# Interface replacements in a minibinder against an SMI1/KNR4 family protein

The starting design was a 76-residue minibinder that lay with its first helix across an SMI1/KNR4 family (SUKH-1) protein from Comamonadaceae. The structures and binding changes described here were predicted by a computational model, not observed experimentally.

Target sequence, possibly a single domain: MTHAELRQYLLAHYPESRLELLTEDERGTLVARHPELPADYIQFLREVGWGTIGDGRYSVYRAPVEPSFVFDPVTAESLGNVVLIGDDFAGGQEAFRFERKSVAFGSVDSLDGRFGLVGETFSEFIQRWFVTT

Starting binder sequence: MTREERQQALDVVRIVRQPPSEAGKRRLQEYIRRGVVEIIPLAEDEAIVSLFGGEIEVDGSNARFAREAAREVLAE

Along that helix, binder Ala9, Leu10, Val12 and Val13 covered a hydrophobic patch formed by target Tyr61, Val65, Phe69 and Val70. The following loop reached target Trp50 and Gly51, while the binder's strands met target Phe69, Arg33 and Arg62. Each variant carried replacements in the binder and was compared with the reference, the best design up to that point.

## Variant 1

The replacements were p.Arg14Gln and p.Gly60Thr. Helical Arg14 had formed a salt bridge with target Asp87 and rested on target Phe89; loop residue Gly60 had grazed target Arg62. Predicted binding was greatly reduced. The binder could not be placed reliably, so no contacts were available to explain the loss.

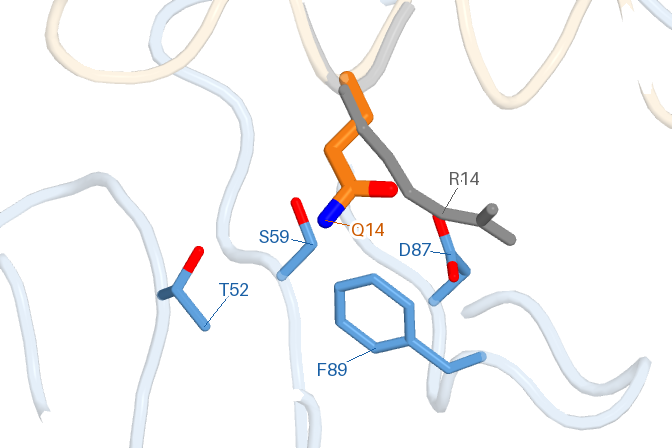
Replacement p.Arg14Gln, overlaid on the earlier pose, with the old side chain gray, the new one orange, and target Thr52, Ser59, Asp87 and Phe89 blue. Only one of the repeated predictions is pictured each time, with dashes for its possible hydrogen bonds; the description keeps to bonds found in a majority of the models.

## Variant 2

This variant combined p.Arg17Gln with p.Gly60Arg. In the first helix, Arg17 had lain against target Tyr61, Ala63 and Val65 and hydrogen-bonded to the target backbone from Arg62 to Pro64; Gly60 had made little contact. Predicted binding was improved, and both replacements entered the reference.

Gln17 kept the bonds to target Arg62 and Ala63. Arg60 reached target Asp25 and Glu26, forming a salt bridge with the former and a hydrogen bond with target Thr29. A positive side chain plausibly suited this acidic helix, although neither replacement was tested alone.

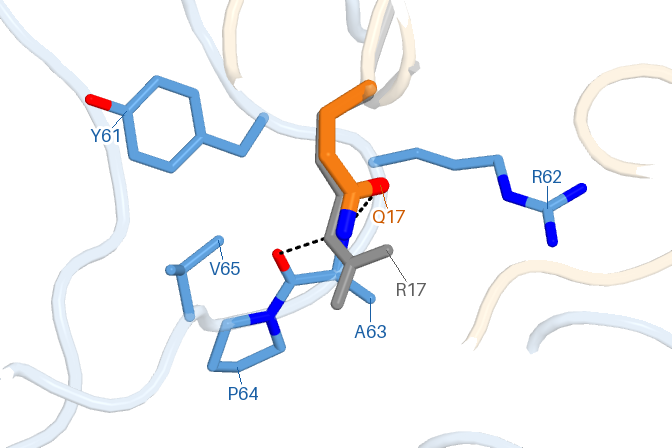
Replacement p.Arg17Gln beside target residues Tyr61 to Val65.

## Variant 3

Here p.Val13Ile accompanied p.Gln17Phe and p.Arg60Gly. Val13 had sat on target Tyr61, Val65 and Phe69, Gln17 had bonded to the target backbone, and Arg60 had engaged the acidic helix. The combination reduced predicted binding.

Ile13 kept the same partners. Phe17 still packed but made no hydrogen bonds, and Gly60 had no stable contact. Either loss of polar interactions could have contributed.

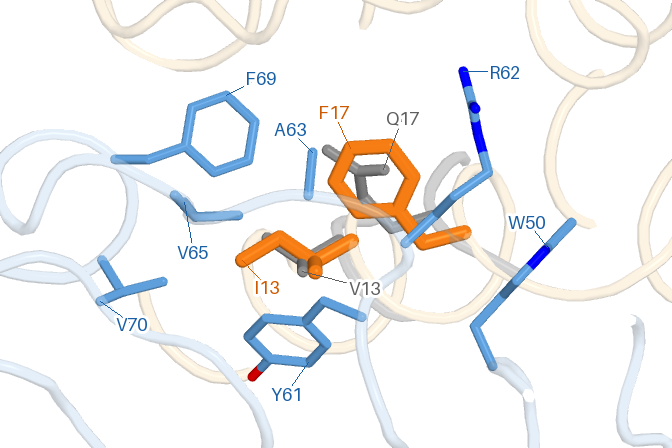
Replacements p.Gln17Phe and p.Val13Ile near target Tyr61, Val65 and Phe69.

## Variant 4

Next, p.Gln17Phe and p.Arg60Gly were made without the isoleucine, replacing the partners of target Ala63 and Asp25, respectively. Predicted binding was sharply reduced.

Phe17 retained the backbone bond to target Arg62, but its ring could not hydrogen-bond to target Ala63, and Gly60 left the acidic helix uncontacted. Comparison with variant 3 suggested that Ile13 had softened the loss in this background.

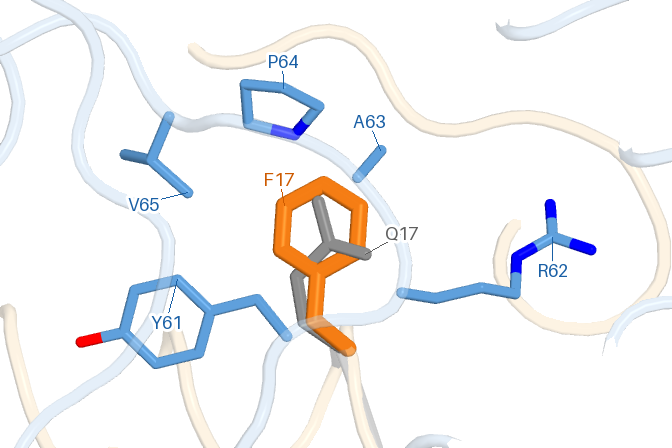
Replacement p.Gln17Phe with target Tyr61, Arg62, Ala63 and Val65.

## Variant 5

This variant carried p.Val13Leu, p.Gln18Arg and p.Gly54Ala. Val13 had occupied the hydrophobic patch, loop residue Gln18 had hydrogen-bonded to target Thr52 and Ser59, and Gly54, in the third strand, had brushed target Ser68 and Phe69. A large reduction in predicted binding followed.

Binder Arg18 lost glutamine's hydrogen bonds. Leu13 and Ala54 both touched target Phe69, but binder Ala9 and Val12 no longer did, suggesting that added bulk disturbed the fit around that ring.

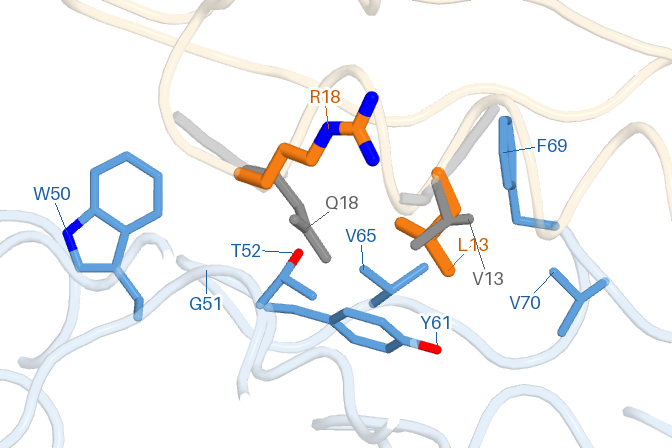
Replacements p.Val13Leu and p.Gln18Arg with target Trp50, Thr52, Tyr61 and Phe69.

## Variant 6

Adjacent residues were changed by p.Gln17Tyr and p.Gln18Arg. The first glutamine had bonded to target Arg62 and Ala63, the second to target Thr52 and Ser59. Predicted binding was strongly reduced.

Tyr17 packed without hydrogen bonds, and binder Arg18 only rested on target Gly51. As with phenylalanine, an aromatic ring at position 17 may have been a poor substitute for a side chain that bonded to the target backbone.

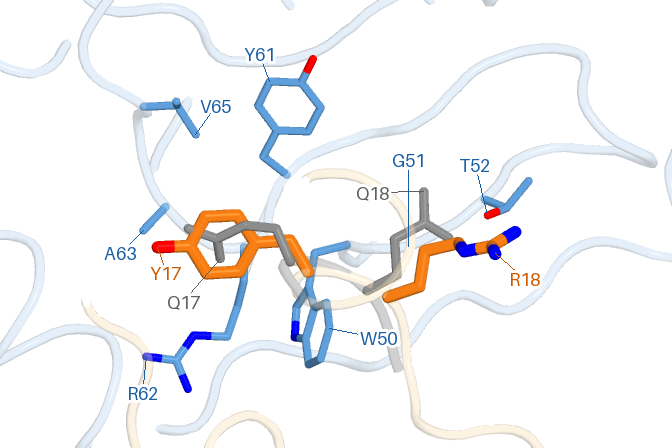
Replacements p.Gln17Tyr and p.Gln18Arg near target Gly51, Thr52, Tyr61 and Ala63.

## Variant 7

The third strand received p.Glu55Leu and p.Ile56Tyr. Glu55 had scarcely reached target Phe69, whereas Ile56 had packed against target Val65 and Phe69. Together they greatly reduced predicted binding.

Leu55 stayed peripheral and Tyr56 kept isoleucine's partners, but binder Ala9 and Val12 lost target Phe69. The larger tyrosine may have crowded the helix away from it.

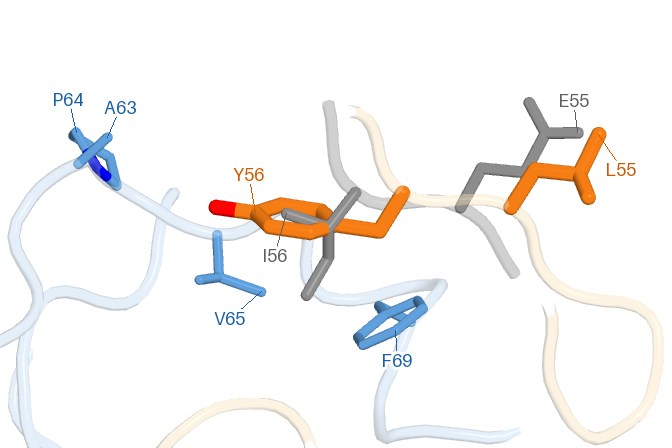
Replacements p.Ile56Tyr and p.Glu55Leu beside target Val65 and Phe69.

## Variant 8

The replacements were p.Leu10Trp in the helix and p.Asp59Glu in the third strand. Leu10 had touched target Val70 and Gln93; Asp59 had held target Arg62 through a salt bridge and a backbone hydrogen bond. Predicted binding was much reduced.

Trp10 added contacts with target Phe71 and Leu84, but binder Arg6 and Ala9 each lost some packing. Glu59 paired with target Arg33 instead of Arg62. Excess bulk, the switched salt bridge, or both could have been responsible.

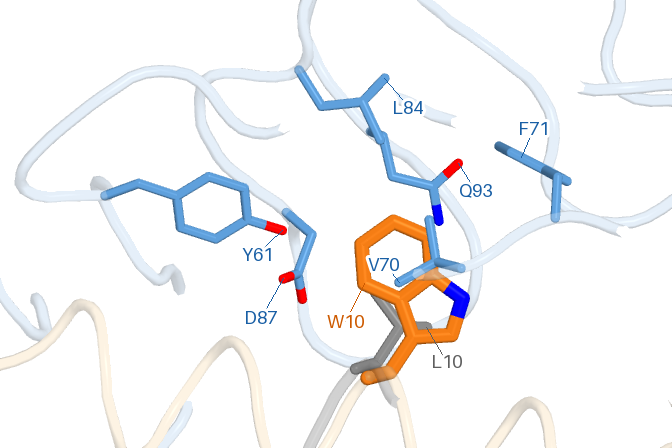
Replacement p.Leu10Trp among target Val70, Phe71, Leu84 and Gln93.

## Variant 9

This variant joined p.Gln18Arg, p.Gly54Ser and p.Asp59Thr. Gln18 had bonded to target Thr52 and Ser59, Gly54 had skimmed target Ser68 and Phe69, and Asp59 had paired with target Arg62. The result was greatly reduced predicted binding.

Ser54 gained a bond to the backbone of target Ser68, while binder Arg18 kept only target Gly51. Neutral Thr59 hydrogen-bonded to target Arg62 but could not form the salt bridge, a possible cost shared with variant 8.

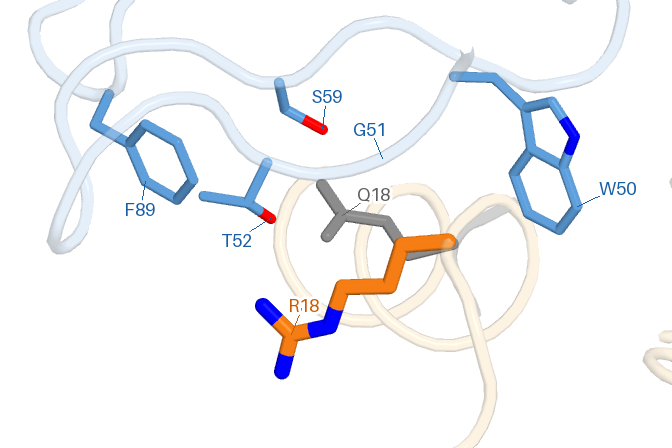
Replacement p.Gln18Arg with target Gly51, Thr52 and Ser59.

## Variant 10

Here p.Met1Tyr, p.Pro19Ala and p.Asn62Asp were combined. Terminal Met1 had contacted target Val70 to Asp72, and loop residue Pro19 had met target Arg18, Glu20, Trp50 and Gly51. Asn62, in the binder's third helix, had hydrogen-bonded to target Arg62. Predicted binding was severely reduced. No dependable complex emerged, and although removing proline may have loosened the loop, the cause remained unresolved.

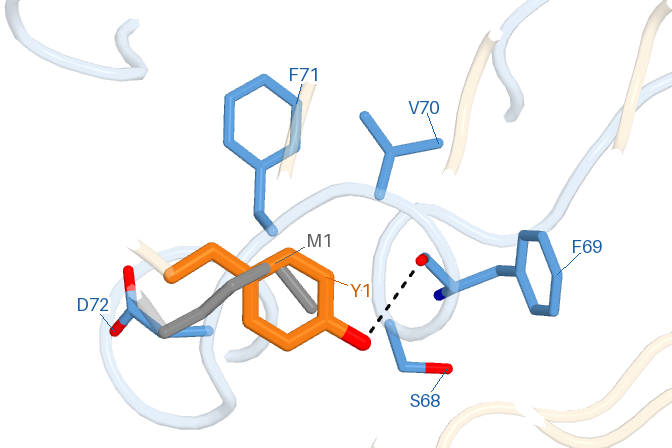
Replacement p.Met1Tyr with target residues Ser68 to Asp72.

## Variant 11

Two arginines were exchanged through p.Arg14Leu and p.Arg60His. They had formed salt bridges with target Asp87 and Asp25, respectively. Predicted binding was essentially unchanged, and the reference was retained.

Leu14 lay against target Asp87 and Phe89, and His60 against target Asp25, Glu26 and Thr29. Neither salt bridge appeared indispensable when both surfaces remained covered, though opposing effects could have cancelled.

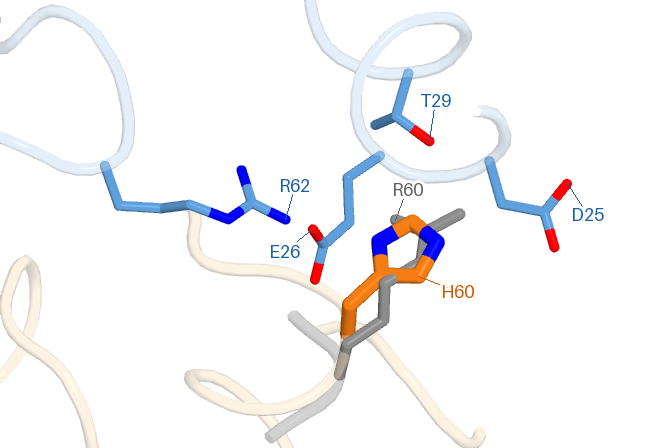
Replacement p.Arg60His beside target Asp25, Glu26, Thr29 and Arg62.

## Variant 12

This variant paired p.Gln18Arg with p.Arg60Gly. Gln18 had contacted target Gly51, Thr52 and Ser59, and Arg60 the acidic helix. Predicted binding was reduced.

Binder Arg18 made only glancing contact, and binder Pro19 and Pro20 lost their backbone bonds to target Arg18. Gly60 had no lasting partner, a plausible contributor here as in variants 3 and 4.

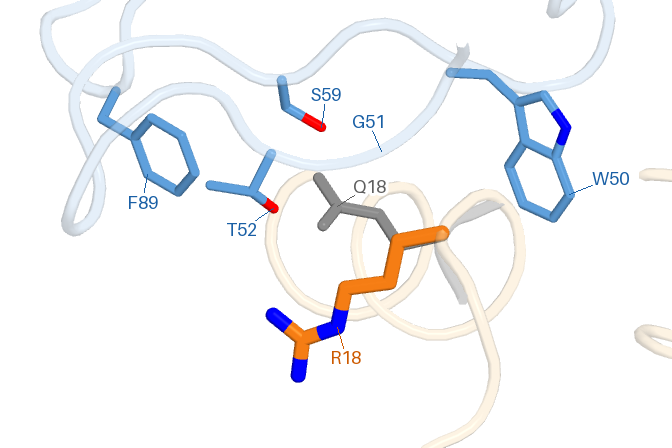
Replacement p.Gln18Arg near target Trp50, Gly51, Thr52 and Ser59.

## Variant 13

The replacements were p.Gln18Arg, p.Leu51Arg and p.Phe52Asp. Gln18 had bonded to target Thr52 and Ser59, Leu51 in the second strand had touched target Phe69, and loop residue Phe52 had lacked a consistent partner. These changes improved predicted binding, and all three were carried forward.

Arg51 remained on target Phe69, now joined by binder Val49, and the backbone of binder Gly53 bonded to target Ser68. Asp52 made no stable contact, and binder Arg18 only skimmed the target. Since every earlier variant with p.Gln18Arg had fared worse, the gain more likely arose from positions 51 and 52, perhaps by resettling their loop, but no replacement was isolated.

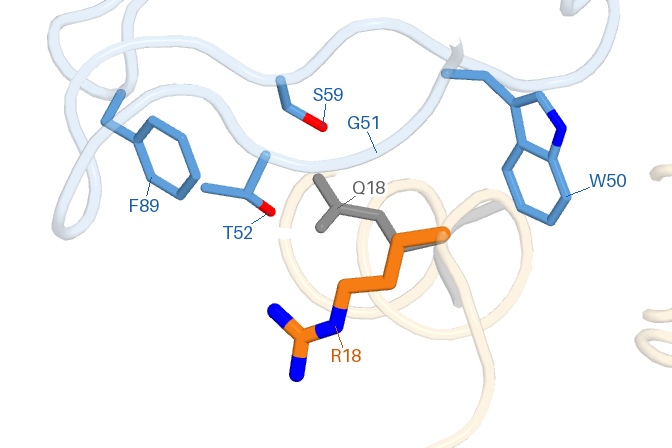
Replacement p.Gln18Arg with target Trp50, Thr52, Ser59 and Phe89.

## Variant 14

Lysines were introduced by p.Arg14Lys, p.Arg18Lys and p.Arg60Lys. In the binder, Arg14 had paired with target Asp87, Arg18 had grazed target Trp50 to Thr52, and Arg60 had contacted target Asp25, Glu26 and Thr29. Against the new reference, predicted binding was reduced.

Lys14 preserved the salt bridge and Lys18 rested on target Gly51, but Lys60 hardly touched the acidic helix. Positive charge alone therefore seemed insufficient at position 60.

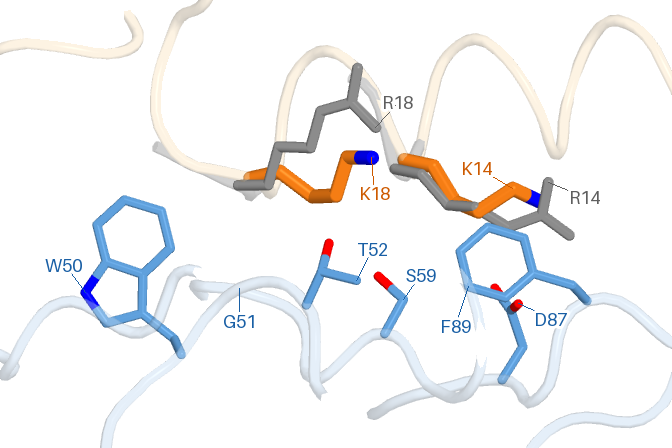
Replacements p.Arg14Lys and p.Arg18Lys with target Gly51, Ser59, Asp87 and Phe89.

## Variant 15

This variant carried p.Arg6Leu and p.Ile56Thr. Helical Arg6 had stretched across target Val70, Phe71 and Ser110, and Ile56 had bridged target Val65 and Phe69. Predicted binding was reduced by a wide margin.

Leu6 no longer reached target Val70, nor Thr56 target Val65, and binder Gly53 lost its bond to target Ser68. The shorter side chains probably left the hydrophobic patch underfilled.

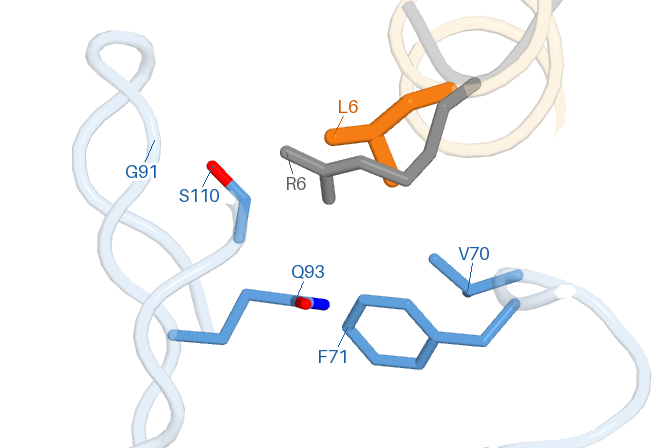
Replacement p.Arg6Leu near target Val70, Phe71, Gln93 and Ser110.

## Variant 16

Here p.Leu10Met was combined with p.Asn62Leu. Leu10 had contacted target Val70 and Gln93; binder Asn62 had touched target Trp50 and bonded to target Arg62. Predicted binding was about the same, so neither replacement was kept.

Met10 retained its partners and added target Asp87, while Leu62 exchanged the hydrogen bond for packing. Both sites appeared to tolerate side chains of similar size.

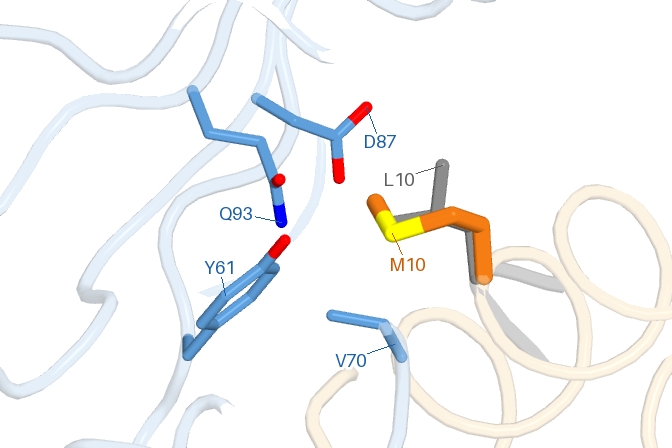
Replacement p.Leu10Met among target Tyr61, Val70, Asp87 and Gln93.

## The final design and the target's preferences

Variant 13 was the best design, with predicted binding greatly improved over the start. It carried p.Arg17Gln, p.Gln18Arg, p.Leu51Arg, p.Phe52Asp and p.Gly60Arg.

Final binder sequence: MTREERQQALDVVRIVQRPPSEAGKRRLQEYIRRGVVEIIPLAEDEAIVSRDGGEIEVDRSNARFAREAAREVLAE

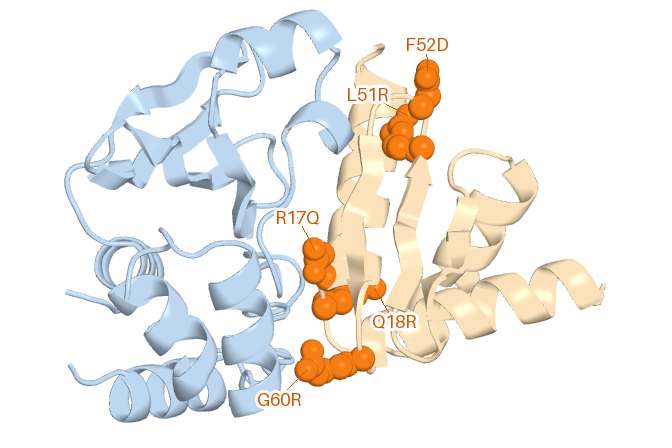
The final complex, with the target pale blue, the binder pale orange, and side chains differing from the start as orange spheres.

The predictions favored a closely fitted cover over target Tyr61, Val65, Phe69 and Val70. Small and medium aliphatic residues at binder positions 9, 10, 12, 13, 49 and 56 supplied it, flanked by the long side chains of Arg6 and Arg51. Around this core, they favored binder Gln17 bonding to the target backbone, Asp59 pairing with target Arg62, and a residue at position 60, arginine or possibly histidine, that lay against the acidic helix. Position 14 appeared to accept arginine or leucine over target Phe89, and the hydrogen bonds of position 18 were dispensable in the best design.

Because replacements were always made in groups, the features to avoid were inferred. The predictions disfavored variants with aromatic residues at binder positions 10, 17 or 56, added bulk at 54, shortened side chains at 6 and 56, glycine or lysine at 60, or a broken salt bridge between position 59 and target Arg62.